# Mutating an antibody Fv against a prophage protein

The target is a prophage protein from Enterobacteriaceae.

Target sequence: MHNKTTPNAAAAALTTLMHALIDIECTAELAQGEEQKDRTQFALECIRYIATRSLNDAKNILVADCENGGGYA

Starting Fv, numbered sequentially along each chain: VH: EVQLVESGAEVKKPGSSVKVSCKASGYTFSKHVIHWVRQAPGQGLEWMGGILPLLDELYYAQKFQGRVTITADESTSTAYMELSSLRSEDTAVYYCARALGSSLELLYVWGQGTTVTVSS VL: QSALTQPASVSGSLGQSVTISCTGTSSDVEDLEDVSWYQQHPGKAPNLMIYESIRASGVSNRFSGSKSGNTASLTISGLQAEDEADYYCSSGTESDRAVFGGGTKLTVL

The two are predicted to dock like this:
Amino acid sequence: MHNKTTPNAAAAALTTLMHALIDIECTAELAQGEEQKDRTQFALECIRYIATRSLNDAKNILVADCENGGGYA
Amino acid sequence: EVQLVESGAEVKKPGSSVKVSCKASGYTFSKHVIHWVRQAPGQGLEWMGGILPLLDELYYAQKFQGRVTITADESTSTAYMELSSLRSEDTAVYYCARALGSSLELLYVWGQGTTVTVSS
Amino acid sequence: QSALTQPASVSGSLGQSVTISCTGTSSDVEDLEDVSWYQQHPGKAPNLMIYESIRASGVSNRFSGSKSGNTASLTISGLQAEDEADYYCSSGTESDRAVFGGGTKLTVL
Repeated sequence: MHNKTTPNAAAAALTTLMHALIDIECTAELAQGEEQKDRTQFALECIRYIATRSLNDAKNILVADCENGGGYA
Repeated sequence: EVQLVESGAEVKKPGSSVKVSCKASGYTFSKHVIHWVRQAPGQGLEWMGGILPLLDELYYAQKFQGRVTITADESTSTAYMELSSLRSEDTAVYYCARALGSSLELLYVWGQGTTVTVSS
Repeated sequence: QSALTQPASVSGSLGQSVTISCTGTSSDVEDLEDVSWYQQHPGKAPNLMIYESIRASGVSNRFSGSKSGNTASLTISGLQAEDEADYYCSSGTESDRAVFGGGTKLTVL
């Protein structure tokens, strides 16, 4: 059972995910350039790390907001 | 091919300002942070700030807040860094560097550096 | 003074291994996040080597990155003459989006 996320927490989580999407798109473009194996490997490892990290960061923002009742002093 | 080409070397007097340009090519300019990093002779790297044009986000190192102004012109794919109230300890090589996207720790492409000398 | 502390210099002989540390040393750096390592040869721009434990494209597997608590480490095995350079770590702080360590000069003997 959740209460709703506050606008500040939702905006912060959205910003985190927007940066992650920009980073993932840009990293994928790096892999497409010359089709070299080690460039593709670097890109895939970065995309996995960025996606995992950013999802956890966004989740932690939203969980912290719910635990604090959606308001900070 | 992705390139960052910086403006030429400058010699400045104390108290003046300098504006270094960084012309980007080979990628979608707005999606990548352009960072500014300087290095005084024989010293380490020092982050100054950056700009992410897509979201109109500006970042300034606390040390340089108030003296540095970072801008970008998307129509020319050029970022600028202006440092005011120059002192002799501002003598350094000034680099622009492009992040992979919005990242601050993935400075994958670097300009050639612009030497700024501040002397009386 | 940097929020990230590195030793000023390290040295090692050809074929040996060295480790360069990077430690968060201010209240502004609680845990190291998104640590990057750069190599700089004299007169040249820095070059990205490692993002966390991920080697950048074209970087030899002799280079590895690790992190434990508030200390990140760059380890270079099988030292070669071309590894002689300055090495910088980078991470964010609460007050600045990025900060560099003071740098470590690696001498290969």

Every structure and outcome here comes from computational prediction, not from a measurement of binding.

## Step 1: VH Y59F and VL S57F

VH Y59F with VL S57F is predicted to be harmless but no improvement, so the starting design remains the parent. VH Tyr59 has only a glancing contact with target His19 to lose. VL Phe57 still lies against target Asp38 and Arg39 and now reaches Leu30 and Phe42, but the hydrogen bonds to Asp38 from VL Ser57 and the VL Gly58 backbone disappear. The added hydrophobic contact may simply offset that loss.

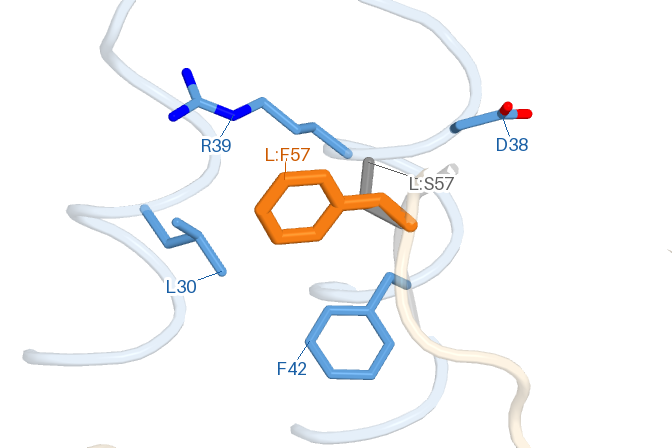
VL S57F beside target Leu30, Asp38, Arg39 and Phe42, with the old side chain gray, the new one orange and the target blue. Each close-up shows one of several predicted models, with close polar atoms joined by dashes; some don't hold up in repeat predictions, and the text doesn't count them.

## Step 2: VH S102T

VH S102T is also predicted to be harmless, and is not kept. Threonine preserves serine's side-chain and backbone hydrogen bonds to target Asp23 and, being a methyl group larger, also meets Ile22. It still rests on target His19 but no longer bonds to that residue's backbone.

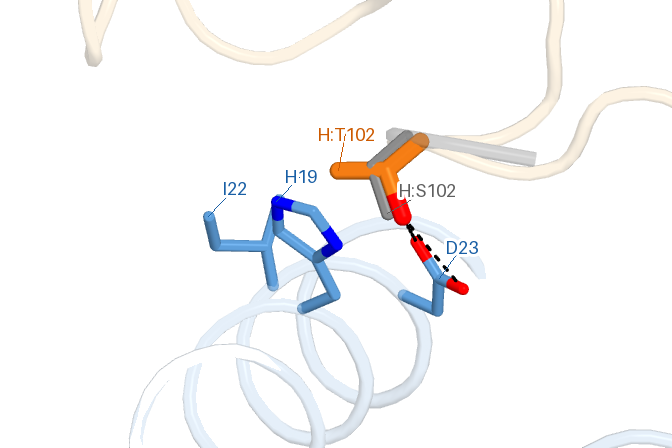
VH S102T with target His19, Ile22 and Asp23.

## Step 3: VH V33A and VL E33R

Together, VH V33A and VL E33R are predicted to be helpful, and both enter the parent. VH position 33 has no lasting target contact before or after. Nor does VL Glu33, whereas the arginine forms a salt bridge with target Asp57 and lies along Arg53, despite their like charges. The bridge is a plausible source of the gain, though neither mutation is tested alone.

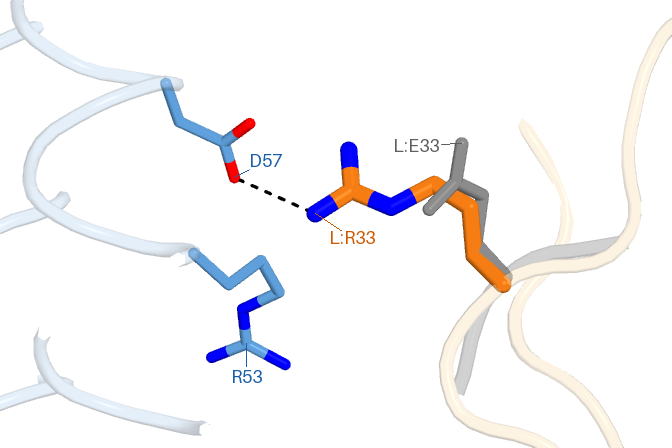
VL E33R with target Arg53 and Asp57.

## Step 4: VL S57P

VL S57P is predicted to be helpful and is carried forward. Proline gives up serine's hydrogen bond to the target Arg39 backbone, stays against Asp38 and Arg39, and takes over contact with Phe42 from VL Ala56. Phenylalanine also reaches that ring in step 1, but the compact proline does so without costing the VL Gly58 hydrogen bond. It may stiffen the loop as well.

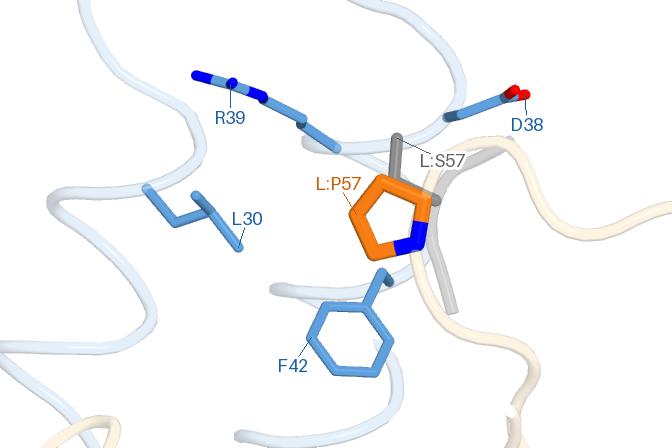
VL S57P among target Leu30, Asp38, Arg39 and Phe42.

## Step 5: VH H32N

On its own, VH H32N is predicted to be harmless, leaving the parent as it is. Asparagine sits against target Cys26 just as histidine does. The neighbouring VH Lys31 loses a salt bridge to target Glu29, which suggests that this bridge is dispensable.

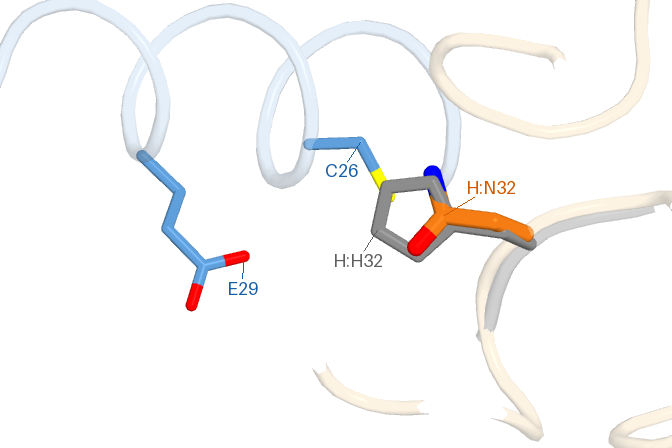
VH H32N near target Cys26 and Glu29.

## Step 6: VH S102T, VL D34R and VL P57S

The combination of VH S102T, VL D34R and VL P57S is predicted to be harmful and is dropped. VL Asp34 hydrogen-bonds to target Tyr49 and pairs with Arg53; arginine forfeits both interactions and brings another positive charge close to Arg53. VL Ser57 loses target Phe42, undoing step 4. Since VH S102T is harmless alone, the VL mutations are the likely cause.

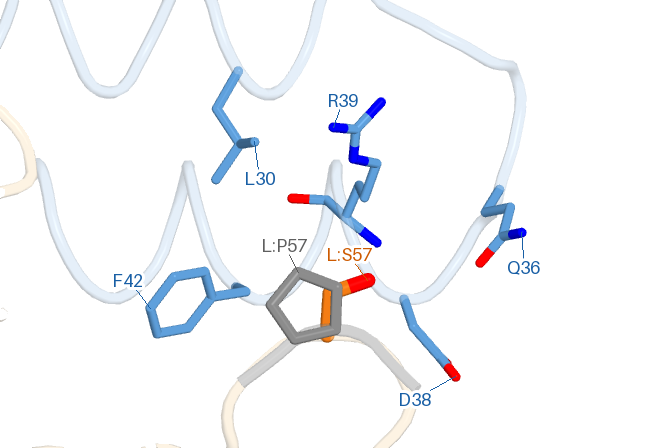
VL P57S with target Leu30, Asp38, Arg39 and Phe42.

## Step 7: VH K31N and H32L

VH K31N and H32L are predicted to be harmful as a pair, so the parent stands. VH Lys31 forms salt bridges with target Glu25 and Glu29, while the shorter, neutral asparagine only grazes the surface. VH Leu32 does not maintain histidine's contact with target Cys26. Either loss could matter.

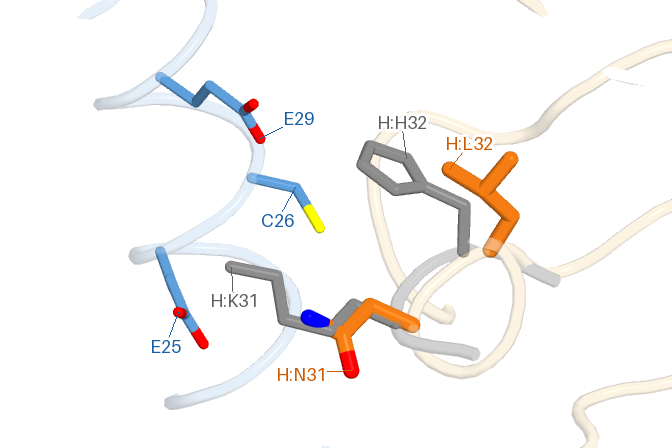
VH K31N and H32L with target Glu25, Cys26 and Glu29.

## Step 8: VH K31Y, H32Y and L52Q

Combining VH K31Y, H32Y and L52Q is predicted to be harmful, and none is retained. VH Tyr32 gains hydrogen bonds to target Glu29 and the Cys26 backbone, and VH position 52 stays marginal. VH Tyr31, however, cannot replace lysine's salt bridges. Taken with step 7, this suggests that the acidic patch prefers a positive partner.

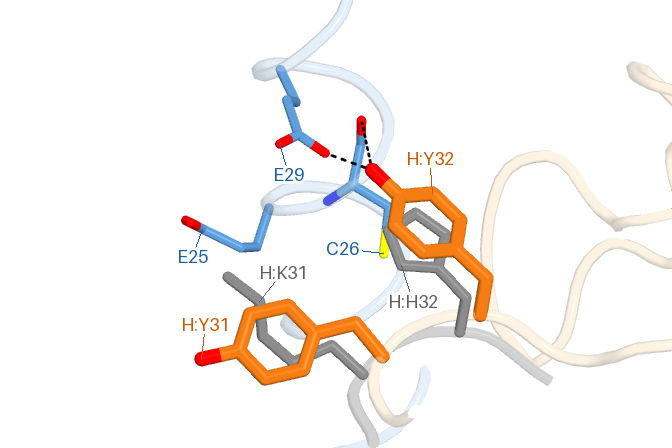
VH K31Y and H32Y with target Glu25, Cys26 and Glu29.

## Step 9: VH H32N, VL D31N and VL A98S

VH H32N, VL D31N and VL A98S are jointly predicted to be harmless, and the parent is unchanged. Neither VL position engages the target, and VH Asn32 now only brushes target Cys26. A new salt bridge from VH Glu1 to target Arg39 may balance the loss of the VH Lys31 bridge to Glu29 and the VH Leu100 contact with Phe42.

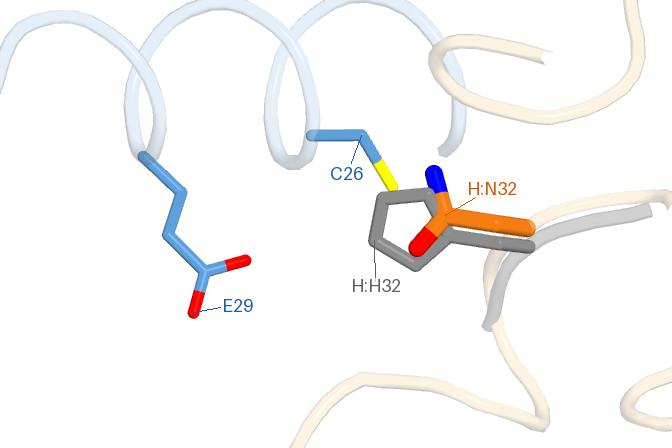
VH H32N beside target Cys26 and Glu29.

## Step 10: VH G101Y and VL R33Y

VH G101Y with VL R33Y is predicted to be very harmful and is discarded. VH Gly101 only skims the target, whereas tyrosine presses against target Asp23, Cys26, Cys46 and Ile50. More contact need not mean a better fit, and the ring may crowd a place where the loop needs glycine's small size or flexibility. VL Tyr33 also loses the salt bridge to target Asp57, so the blame cannot be assigned to one mutation.

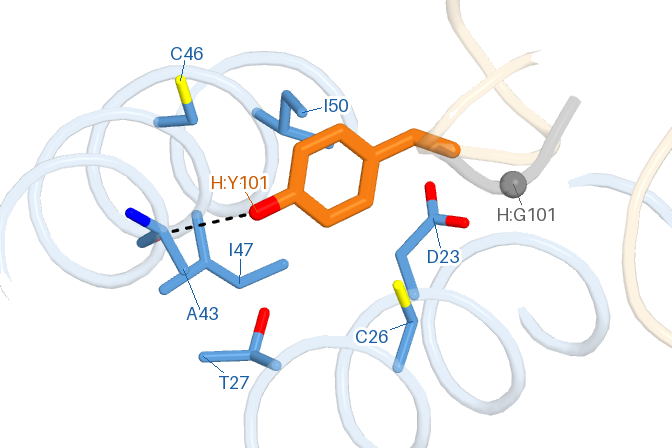
VH G101Y, with the old binder laid onto the new pose, among target residues including Asp23, Cys26, Cys46 and Ile50.

## Step 11: VH H32N, S102T and E105T

As a set, VH H32N, S102T and E105T are predicted to be helpful, and all three join the parent. VH Asn32 stays on target Cys26, while VH Thr102 keeps the bonds to target Asp23 and adds Ile22. Target Glu29 exchanges its salt bridge with VH Lys31 for a hydrogen bond with VH Thr28, and VH Tyr108 gains contact with target Phe42.

The first two mutations are merely harmless singly, which points to VH E105T or to the combination. Position 105 has no persistent target contact with either side chain, so the contacts do not explain its role.

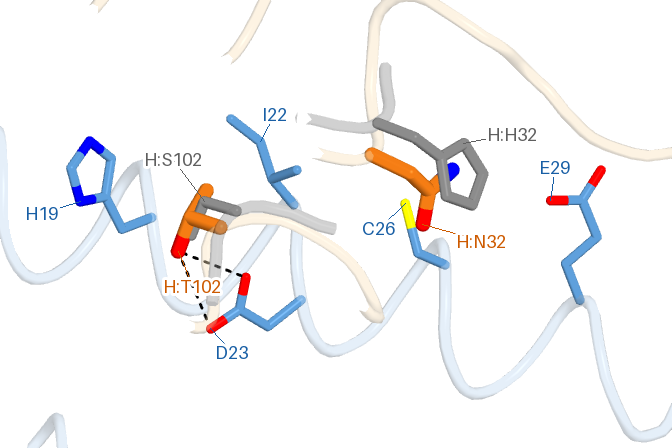
VH S102T and H32N with target His19, Ile22, Asp23, Cys26 and Glu29.

## Step 12: VL R33I and P57S

VL R33I plus P57S is predicted to be harmful, and neither is adopted. Isoleucine cannot form arginine's salt bridge to target Asp57, and serine touches target Asp38 and Arg39 but misses Phe42. VH Leu106 picks up that ring, apparently without making up the difference.

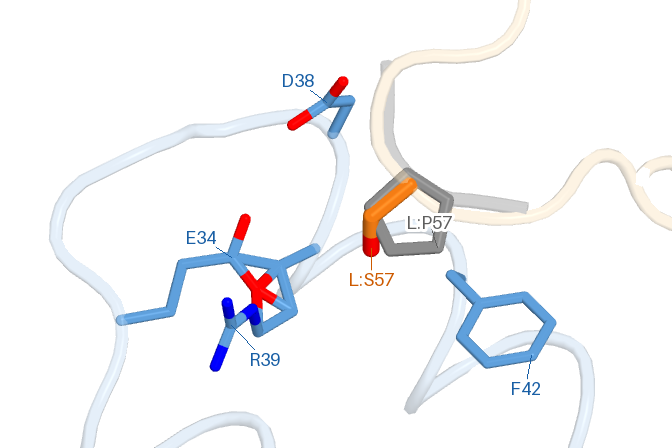
VL P57S with target Glu34, Asp38, Arg39 and Phe42.

## Step 13: VH K31E, VL Y51P and VL P57G

Introducing VH K31E, VL Y51P and VL P57G is predicted to be severely harmful; the parent stays. VH Glu31 faces target Glu25 with a like charge where there was a salt bridge. In the VL framework, Pro51 loses tyrosine's packing against target Cys46 and Tyr49, and in the loop VL Gly57 lets go of target Asp38, Arg39 and Phe42. The Fv shifts on the target, and any of these mutations could contribute.

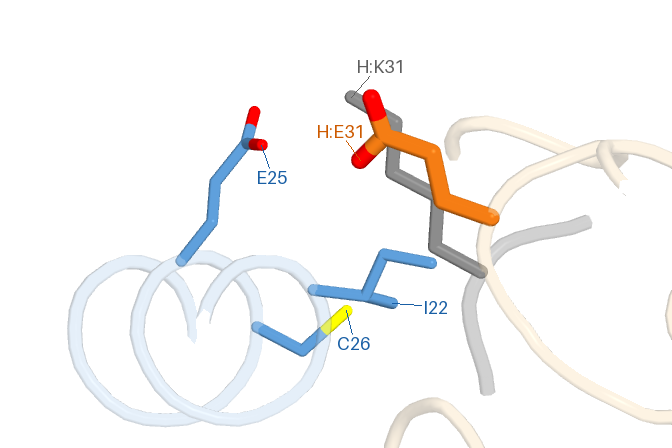
VH K31E with target Ile22, Glu25 and Cys26.

## Step 14: VL E94S and D96N

The pair VL E94S and D96N is predicted to be harmless but is not carried forward. These CDR-L3 positions make no sustained contact with the target before or after, which probably explains why removing their charges matters so little.

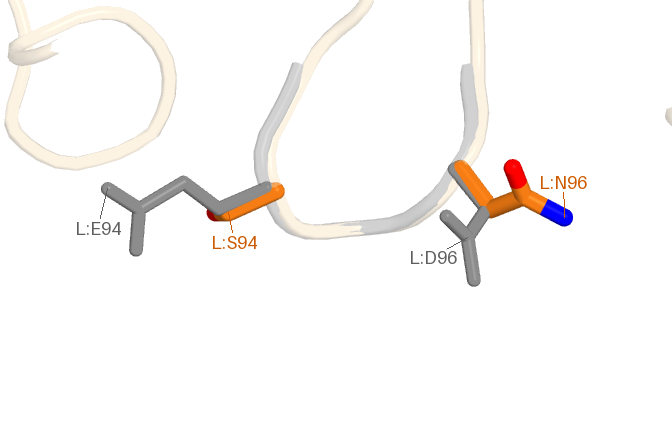
VL D96N and E94S, with no target residue close enough to be drawn.

## Step 15: VH G101L and Y108F

VH G101L and Y108F together are predicted to be very harmful and are set aside. VH Leu101 reaches target Asp23 and Ile50, but the adjacent VH Leu100 comes off target Leu30 and Phe42. VH Phe108 keeps tyrosine's contact with Leu30 and loses Phe42. As in step 10, bulk in place of glycine may disturb the loop, though a second mutation again clouds the inference.

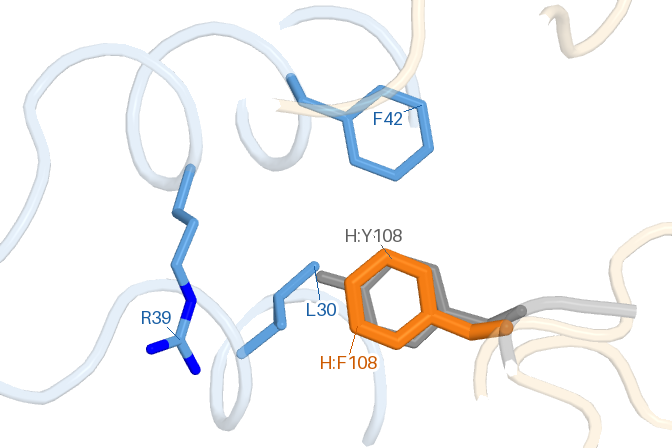
VH Y108F with target Leu30, Arg39 and Phe42.

## Step 16: VH E57N and VL P57L

Pairing VH E57N with VL P57L is predicted to be strongly harmful, so the parent is retained. VH Asn57 loses glutamate's hydrogen bond to target His19. VL Leu57 contacts target Asp38 and Arg39 but not Phe42, which also slips away from VH Leu100 and Tyr108. Hydrophobicity alone does not seem to reproduce proline's fit, although the lost hydrogen bond may matter too.

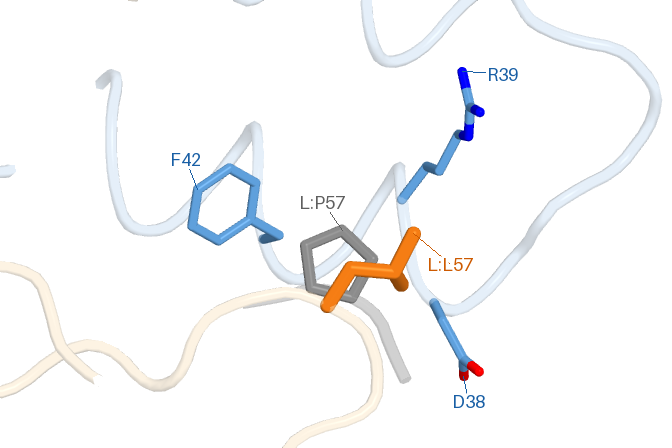
VL P57L with target Asp38, Arg39 and Phe42.

## Step 17: VH T28K, VH T102S and VL P57S

VH T28K, VH T102S and VL P57S are predicted to be harmful in combination and are not kept. VH Lys28 scarcely reaches target Glu29 despite its complementary charge, whereas threonine makes a hydrogen bond there. VH Ser102 gives up target Ile22. VL Ser57 bonds to the target backbone at Asp38 and Arg39 but leaves Phe42, as do VH Leu100 and Tyr108, so lost packing probably outweighs the new bonds.

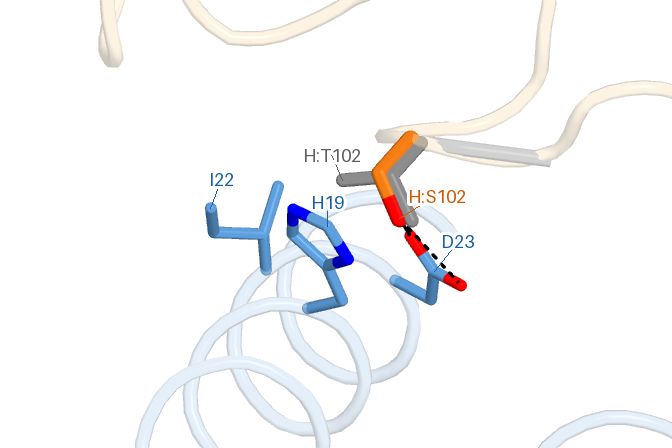
VH T102S with target His19, Ile22 and Asp23.

## Step 18: VH T102S, VL R33G and VL P57S

The set of VH T102S, VL R33G and VL P57S is predicted to be harmful, and the parent holds. VH Ser102 loses target Ile22, VL Gly33 loses the bridge to target Asp57, and VL Ser57 loses target Phe42. A new hydrogen bond from VL Glu52 to target Tyr49 does not appear to compensate.

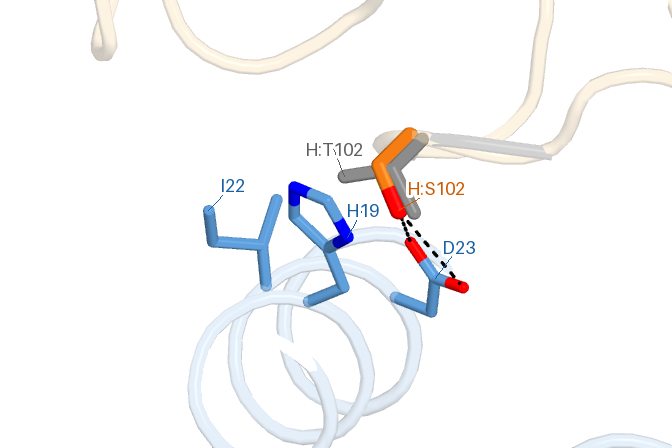
VH T102S beside target His19, Ile22 and Asp23.

## The final design

The best design is the parent established in step 11, carrying VH H32N, V33A, S102T and E105T with VL E33R and S57P. Collectively these mutations are predicted to be very helpful relative to the start, and the interface is modelled with confidence.

Final sequence: VH: EVQLVESGAEVKKPGSSVKVSCKASGYTFSKNAIHWVRQAPGQGLEWMGGILPLLDELYYAQKFQGRVTITADESTSTAYMELSSLRSEDTAVYYCARALGTSLTLLYVWGQGTTVTVSS VL: QSALTQPASVSGSLGQSVTISCTGTSSDVEDLRDVSWYQQHPGKAPNLMIYESIRAPGVSNRFSGSKSGNTASLTISGLQAEDEADYYCSSGTESDRAVFGGGTKLTVL

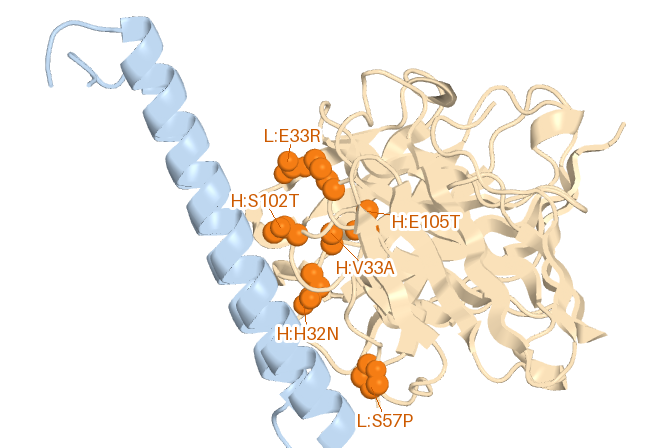
The final complex, with the target pale blue, the binder pale orange and side chains that differ from the start as orange spheres.

## What this target wants from a binder

Along the target helix from Met18 to Leu30, the predictions favor a positive VH Lys31 opposite Glu25 and hydrogen-bonding side chains at VH 28, 57 and 102 for target Glu29, His19 and Asp23, respectively. VH Leu54 and Leu55, never varied here, cover the hydrophobic patch of target Met18 and Ile22.

Around target Phe42, they favor a snug nonpolar cluster of VH Leu100, VH Tyr108, VL Ile54 and VL Pro57, with the proline being the only mutation predicted to help on its own. Further along, they favor the aromatic VL Tyr51 against target Cys46 and Tyr49, then matched charges: VL Asp34 for target Arg53 and VL Arg33 for target Asp57.

The predictions argue against bulk at VH Gly101, charge reversal at VH 31 or VL 34, and replacement of VL Pro57 or Arg33, although each warning rests on steps with several mutations. Added contact seems to be of little use when it costs existing salt bridges or the packing around target Phe42.